User: I'd like to learn what makes a nanobody better against one target, the TfoX N-terminal domain-containing protein from Gammaproteobacteria bacterium. Residues are numbered sequentially along each chain, not by an antibody scheme.
The target sequence: MTISPGHEQFVEYVVDLSQVIGPVYSKRMFGGHGIFLEGVMFGLVFNSTLYFKVDSDSRERYVSRGLDPFSYERKGKTTNLNYYQAPEEVLDDLNHERLE
The starting nanobody: QVQLAESGGGLVQPGGSLRLSCSASGGTLGILFLGWYRQAPGKQRELVASIHIVLGGRTNYADSVKGRFTISRDNVEKRVYLEMNNLKPEDTAVYYCNAAGIGRLYWGQGTQVTVSS

Predicted complex (target, then binder):
Amino acid sequence: MTISPGHEQFVEYVVDLSQVIGPVYSKRMFGGHGIFLEGVMFGLVFNSTLYFKVDSDSRERYVSRGLDPFSYERKGKTTNLNYYQAPEEVLDDLNHERLE
Amino acid sequence: QVQLAESGGGLVQPGGSLRLSCSASGGTLGILFLGWYRQAPGKQRELVASIHIVLGGRTNYADSVKGRFTISRDNVEKRVYLEMNNLKPEDTAVYYCNAAGIGRLYWGQGTQVTVSS
Repeated sequence: MTISPGHEQFVEYVVDLSQVIGPVYSKRMFGGHGIFLEGVMFGLVFNSTLYFKVDSDSRERYVSRGLDPFSYERKGKTTNLNYYQAPEEVLDDLNHERLE
Repeated sequence: QVQLAESGGGLVQPGGSLRLSCSASGGTLGILFLGWYRQAPGKQRELVASIHIVLGGRTNYADSVKGRFTISRDNVEKRVYLEMNNLKPEDTAVYYCNAAGIGRLYWGQGTQVTVSS
């Protein structure tokens, strides 16, 4: 799958806005881009959609809000990563910043 | 939208202890970093202690408070704490709770801590 030009621009935007928490960077992964801080992947951008890594404490809060997990299909197998769609309020802030 | 409220400040004698609490309400799910800052009169706001949620909860402290202050959180109650022990007059400041997400910073109103005889 070819990564679209809009996807690349969104990744750069996410990385730029994430600098508030430290020197965040991206790497190509899983058909999209992993979002990293100090070698730890905490986010994933796939098809211009941002996903956050969850843990046992946070997973239920994502599920209860109807946020979908990221799933990755390879050779007919579907693997669910521990990444869920970013909450609506995060997406609203990112969209607002992009319009300016 | 995240709203932060601090409590637990007050007047304490040198060597004393206080526990600051910060309650968070609203959509806290996108928060990646939690911190306590302080600002003394005539000085710039400075980071005192932090939790990097995205780094497995790694904590950091300003050199001036290491060994005396402890930051922690309670995900169930959506609270962040700062336990302050062996307080000194130079710890006198307004303390602010801070939360950060992607492109977003949230601040509480501040709570006064005064360390004086």
How does the starting design sit?

Advisor: All of this, structures and outcomes alike, is computed by a structure prediction model, and no experiment has tested it. In the model, the nanobody's three variable loops share the work. In CDR1, binder L29 lies against target R61, Y62 and P87, L32 reaches target I21, F42 and F52, and T28 hydrogen-bonds to target R61. In CDR2, binder V54 meets target F42, L55 covers target L37, E38 and V40, and R58 forms a salt bridge with target E38. In CDR3, binder I102 nestles among target L17, F52 and L94, G103 pairs backbone to backbone with target L17, and R104 forms a salt bridge with target D93. So the interface is a greasy center with charged pairs around it.

User: The first step is G30->L + G103->N. What were those two glycines doing, and how does the pair fare?

Advisor: Binder G30, in CDR1, only grazes target F52, P87 and V90, while G103, in CDR3, makes the backbone pairing with target L17. Together the changes are predicted to be strongly deleterious, so the starting design remains the running best. The model finds no placement it trusts for either new side chain, so there are no new contacts to read. Both add bulk where glycine had none, which may be the trouble, but the pair can't be separated.

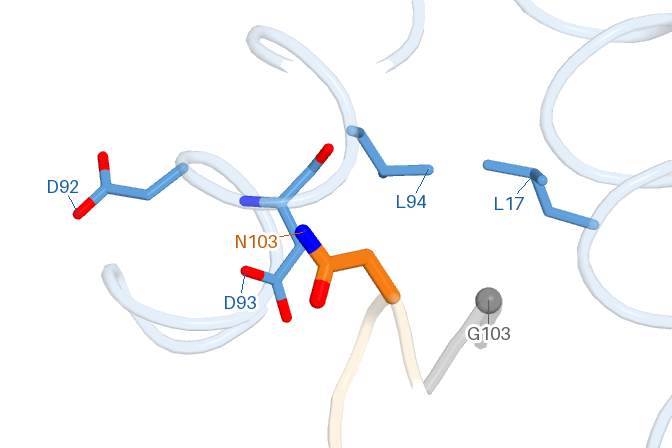
Close-up of G103->N near target L17, D92, D93 and L94, with the old side chain in gray, the new one in orange and the target's residues in blue. Each close-up shows one of several predicted models, with close polar atoms joined by dashes; the discussion ignores those that don't recur across predictions.

User: Next, G30->A + H52->Y + L105->H, again on the starting design. What do the old residues offer?

Advisor: Rather little: binder G30 grazes target F52, P87 and V90, H52 in CDR2 makes slight contact with target I21 and L37, and L105 in CDR3 has no lasting contact. The trio is computed to be favorable, and all three changes carry forward into a new running best. A30 now rests on target V90, Y52 on target L37, and the H105 side chain hydrogen-bonds to the backbone of target V20. Histidine can form that bond and leucine's side chain cannot, a likely contribution, though the gain belongs to the trio as a whole.

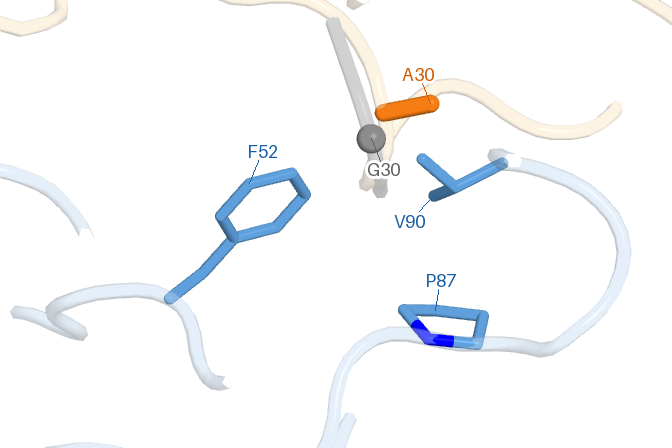
Close-up of G30->A near target F52, P87 and V90.

User: Now L29->D + R58->E. That puts acid in place of a greasy residue and of a basic one.

Advisor: Binder L29 covers target R61, Y62 and P87; R58, in CDR2, by now only brushes target E38. The outcome is predicted to be neutral, so neither change is kept. D29 forms salt bridges with target R61 and R65 and a backbone hydrogen bond to target Y62, but it also sits near the like charge of target E89, and E58 sits near that of target E38. Probably the new attractions and repulsions, along with the lost greasy contact, roughly cancel.

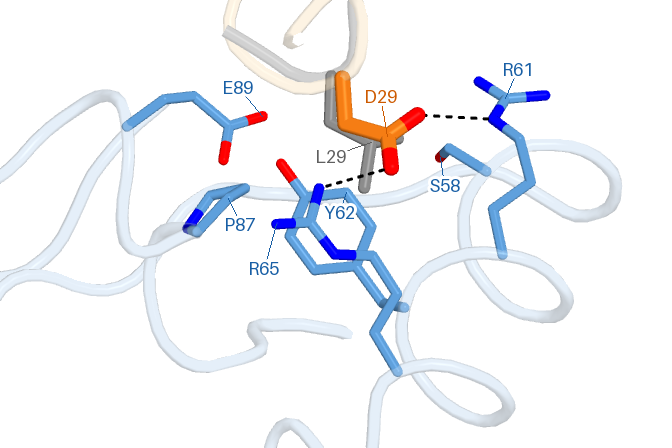
Close-up of L29->D near target S58, R61, Y62, R65, P87 and E89.

User: What about L32->P + Y52->H + R58->K?

Advisor: Binder L32, in CDR1, packs against target I21 and F52, Y52 against target L37, and R58 brushes target E38. The modelled interaction gets much weaker, and the running best stands. None of the three new residues has a placement the model trusts. Proline stiffens the chain and lacks leucine's reach, so it is a reasonable suspect, but nothing here isolates it.

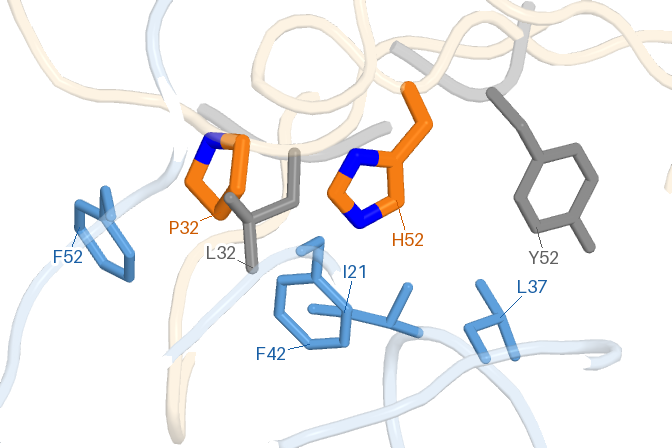
Close-up of Y52->H and L32->P near target I21, L37, F42 and F52.

User: Then L32->N + L55->T, one change in CDR1 and one in CDR2.

Advisor: Both leucines make greasy contacts: binder L32 with target I21 and F52, L55 with target L37 and V40 as well as E38. This pair, too, is computed to be highly unfavorable and is dropped. The model can't place either new side chain with confidence. Each change puts a polar group where a greasy one had been, a plausible reason for the loss, though the two shares remain unknown.

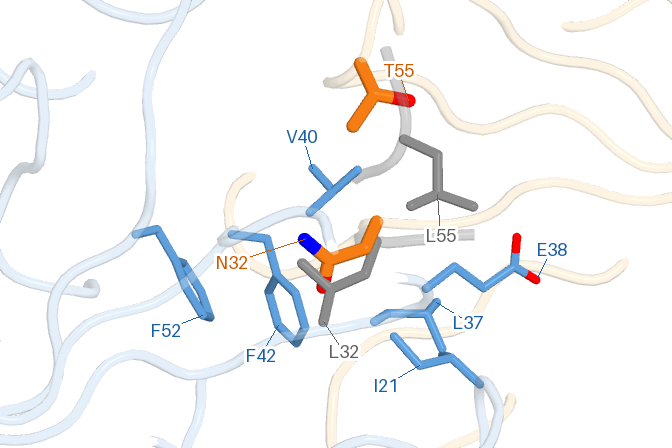
Close-up of L55->T and L32->N near target I21, L37, E38, V40, F42 and F52.

User: The following step is T28->A + Y52->R + V54->T. Where do those three sit?

Advisor: Binder T28, in CDR1, lightly touches target R61; Y52 and V54, both in CDR2, pack on target L37 and F42 respectively. The combination is predicted to be strongly deleterious, leaving the running best unchanged. Once more the new contacts can't be read with confidence. Arginine brings charge and threonine polarity to a greasy patch, which probably hurts, but the blame can't be divided.

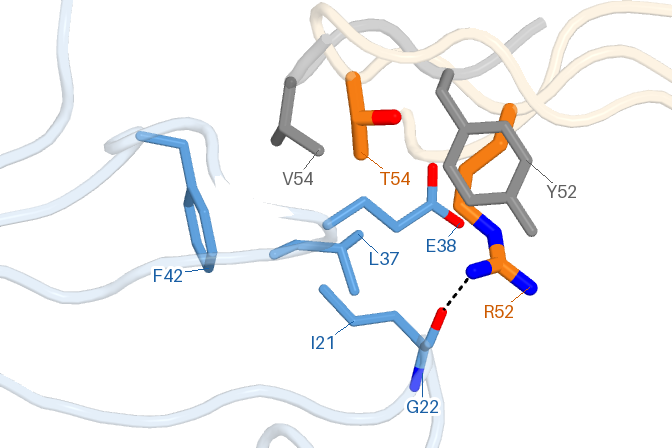
Close-up of Y52->R and V54->T near target I21, G22, L37, E38 and F42.

User: Here is a single change: G103->L. Could a greasy side chain do more there than glycine?

Advisor: Binder G103 contributes only its backbone pairing with target L17. With leucine, the modelled interaction gets weaker, a plain loss though not among the largest, and glycine stays. Yet L103 touches target L17, D93, L94 and E97, and Y52 gains a hydrogen bond to the backbone of target I21. Meanwhile A30 loses target V90, and I102 moves from target L17 to S18. The contact list doesn't explain the drop; leucine's bulk pushing the loop out of place is one possibility.

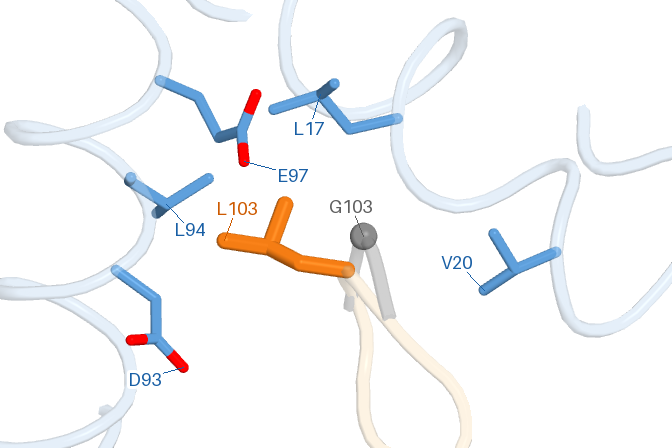
Close-up of G103->L near target L17, V20, D93, L94 and E97.

User: And H105->S, also in CDR3?

Advisor: Binder H105 holds the backbone of target V20 through a side-chain hydrogen bond. Serine in its place is computed to be very unfavorable, so H105 remains. S105 finds no lasting partner on the target. Serine is polar too, so its shorter side chain is the likelier problem.

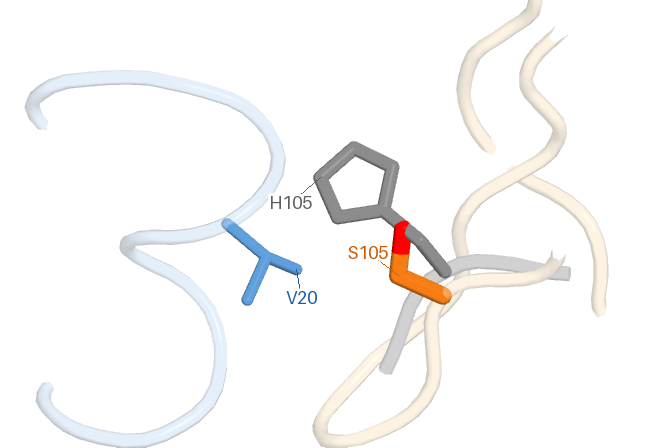
Close-up of H105->S near target V20.

User: V54->I adds a single carbon in CDR2. What does that do?

Advisor: Binder V54 packs on target F42. The change is predicted to be beneficial, and I54 joins the running best. I54 reaches target L37 as well as F42. Nearby, L32 also gains target F42, while Y52 packs on target I21 and hydrogen-bonds to its backbone. The extra carbon probably fills greasy space that valine left open.

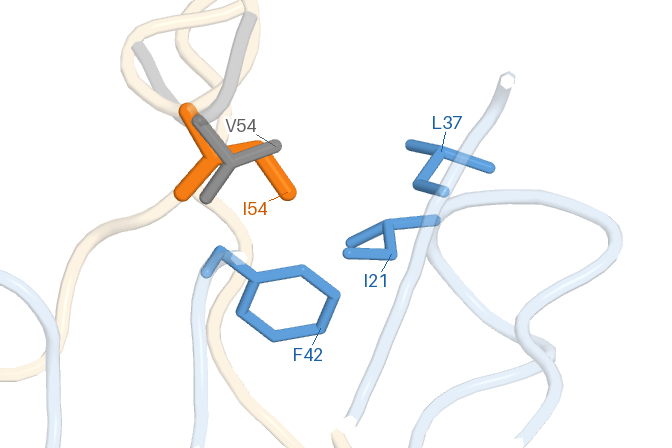
Close-up of V54->I near target I21, L37 and F42.

User: Now back to position 29, with L29->G.

Advisor: Here binder L29 covers target R61, Y62 and P87. Taking that side chain away is predicted to be severely deleterious, and leucine stays. G29 keeps just a backbone hydrogen bond to target Y62, and I102 loses its contact with target L17. The missing greasy surface is the likely cause.

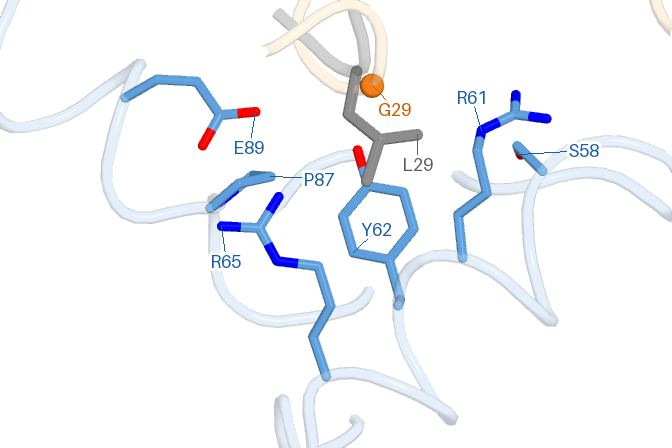
Close-up of L29->G near target S58, R61, Y62, R65, P87 and E89.

User: Y52->I keeps a greasy side chain but drops the ring and the hydroxyl. How does it do?

Advisor: Binder Y52 packs on target I21 and L37 and hydrogen-bonds to the backbone of I21. The modelled interaction becomes far weaker with isoleucine, so tyrosine is retained. I52 merely skims target L37, and L32 loses target F52. Isoleucine's side chain can't hydrogen-bond and is smaller than tyrosine's, which fits the loss.

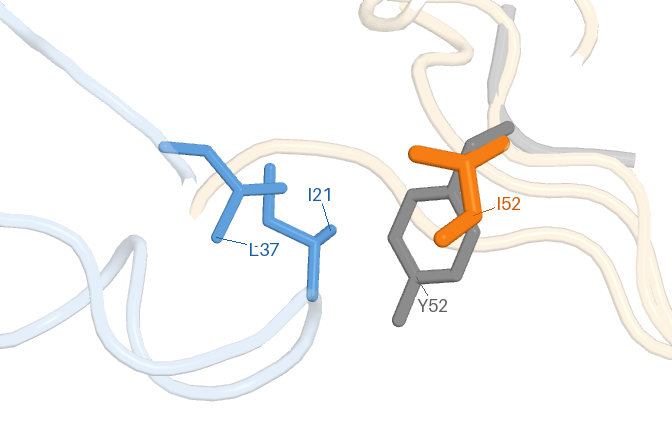
Close-up of Y52->I near target I21 and L37.

User: How about L32->I, which keeps the same atoms in a different branching?

Advisor: Binder L32 packs on target I21, F42 and F52. Small as the edit looks, it is computed to be heavily unfavorable, and the running best holds. I32 keeps target I21 and F52 but loses F42, while A30 picks up target E89. The pocket seems to prefer leucine's shape, though one lost contact hardly accounts for so large a drop.

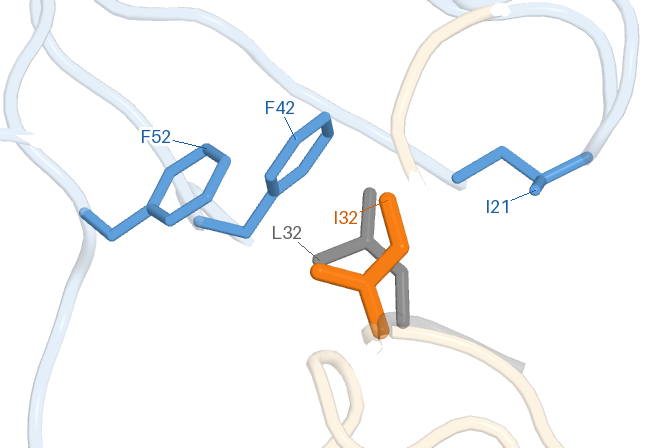
Close-up of L32->I near target I21, F42 and F52.

User: Next, three changes in CDR2: Y52->V + I54->Q + L55->I.

Advisor: Binder Y52 packs on target I21 and L37 and bonds to the I21 backbone, I54 packs on target L37 and F42, and L55 covers target L37, E38 and V40. The set is predicted to be strongly deleterious and goes no further. The model settles on no trustworthy placement for any of them. Valine gives up tyrosine's ring and hydroxyl, and glutamine puts a polar group on a greasy patch; either could matter, and the step can't say which does.

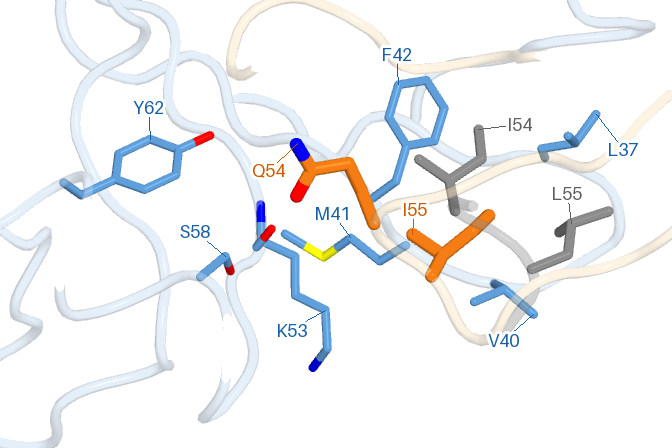
Close-up of L55->I and I54->Q near target L37, V40, M41, F42, K53, S58 and Y62.

User: Then G101->K + G103->A, both in CDR3.

Advisor: Binder G101 just grazes target V20 and I21, and G103 makes the backbone pairing with target L17. Together they are computed to be favorable, and both enter the running best. A103 packs on target L17 and D93. K101 makes only light contacts, some with target E89 and D93, whose negative charges may attract it. A30 gains target F52 and P87, and I102 trades target L17 for S18, while L32 loses F52 and Y52 no longer packs on I21. The two changes can't be credited separately.

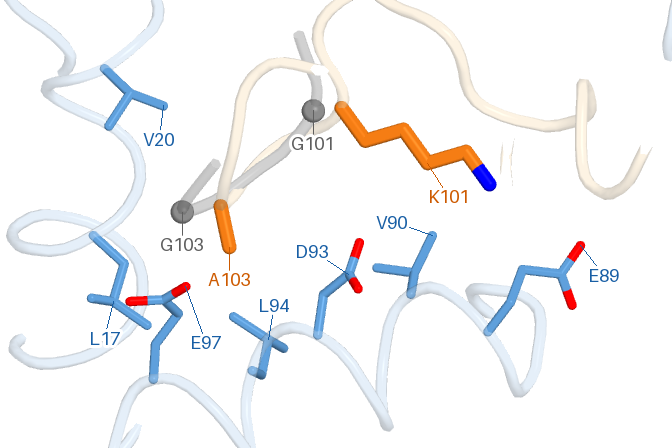
Close-up of G103->A and G101->K near target L17, V20, E89, V90, D93, L94 and E97.

User: Position 29 again: L29->Q, polar but uncharged.

Advisor: Binder L29 still packs on target R61, Y62 and P87. Glutamine is predicted to be markedly deleterious, so leucine stays once more. Q29 hydrogen-bonds to target R61 and touches R61 and P87, but loses Y62. The new hydrogen bond apparently doesn't repay the lost greasy contact, and glutamine has no charge with which to form the salt bridges D29 made.

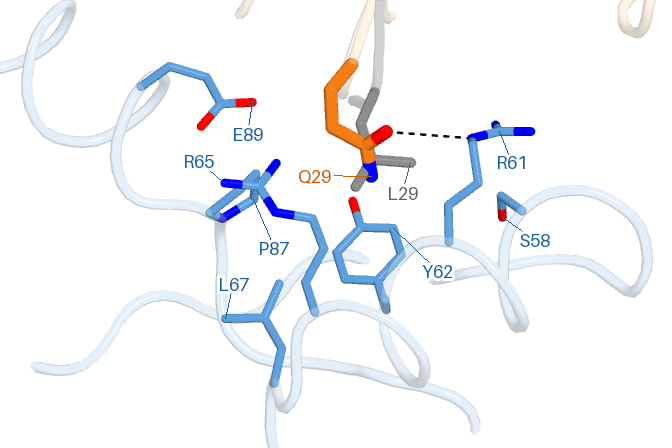
Close-up of L29->Q near target S58, R61, Y62, R65, L67, P87 and E89.

User: And Y106->W, one aromatic for another at the end of CDR3?

Advisor: Binder Y106 hydrogen-bonds to target D93. The swap is predicted to be neutral, so the running best keeps its tyrosine. W106 packs on D93 instead of hydrogen-bonding to it. Contact from a large aromatic ring may make up for the lost bond.

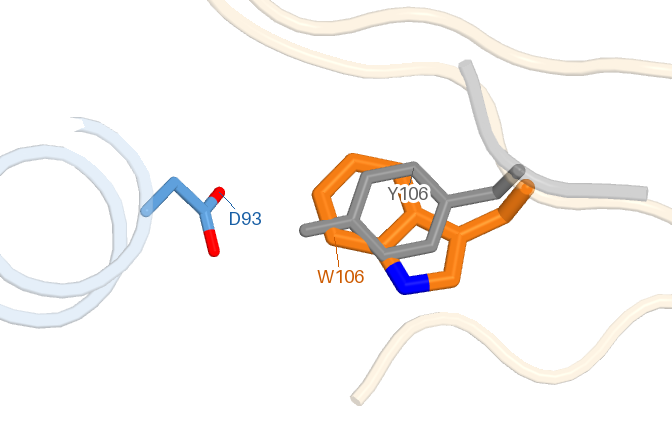
Close-up of Y106->W near target D93.

User: Now A30->G + I54->L + H105->Q, one in each loop.

Advisor: Binder A30 packs on target F52 and P87, I54 on target L37 and F42, and H105 on target V20, whose backbone it also hydrogen-bonds. The trio is computed to be extremely unfavorable and is not adopted. G30 barely reaches the target, and Q105 touches V20 without the hydrogen bond. L54 even adds target I21, and R104 regains its salt bridge with target D93, but Y52 loses its bond to the I21 backbone. The lost hydrogen bonds may outweigh the gains, with no way to assign shares.

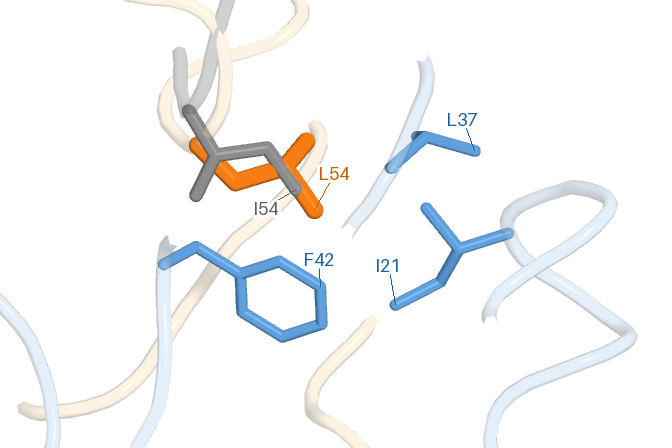
Close-up of I54->L near target I21, L37 and F42.

User: Which design comes out on top overall?

Advisor: It is the running best from the G101->K + G103->A step, which carries A30, Y52, I54, K101, A103 and H105. It is predicted to be far better than the starting design.
The final sequence: QVQLAESGGGLVQPGGSLRLSCSASGGTLAILFLGWYRQAPGKQRELVASIYIILGGRTNYADSVKGRFTISRDNVEKRVYLEMNNLKPEDTAVYYCNAAKIARHYWGQGTQVTVSS

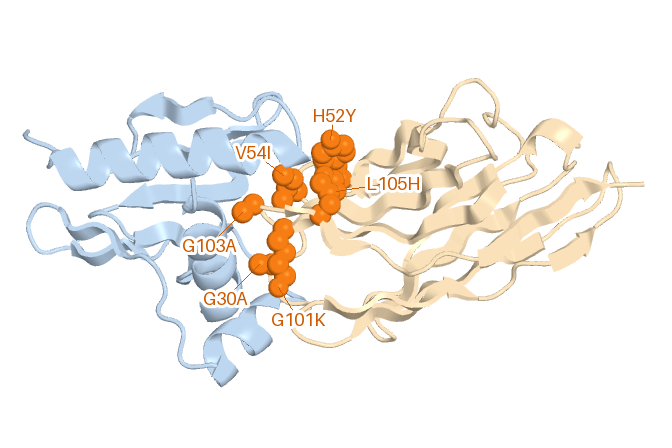
The whole final complex, with the target in pale blue, the binder in pale orange and the side chains that differ from the start as orange spheres.

User: So what does this target want from a binder?

Advisor: The predictions favor a greasy, closely shaped center. Binder position 32 wants leucine against target I21 and F42; even isoleucine costs a lot. Position 29 also favors leucine, over target R61, Y62 and P87. Glycine and glutamine fail there, while aspartate, tried only alongside E58, breaks even. Position 54 prefers isoleucine to valine on target L37 and F42, and the sets carrying threonine, glutamine or leucine there all lose. Leucine at 55 is worth keeping, though its replacements were tried only in company.

Around that center, specific polar contacts matter. Position 52 suits tyrosine, which can both pack on target L37 and bond to the I21 backbone; isoleucine alone is a poor substitute. Position 105 favors histidine, which reaches the V20 backbone where serine doesn't. Position 106 accepts tyrosine or tryptophan beside target D93.

Small residues look best at 30 and 103. Alanine appears in both improved sets, whereas leucine at 103 is worse by itself. Lysine at 101 may suit the acidic residues nearby, but it was tested only with A103. What to avoid, then, is bulk at 30 and 103, polar side chains in the greasy center, and the assumption that more contacts mean stronger predicted binding: L103 gained several and still lost ground.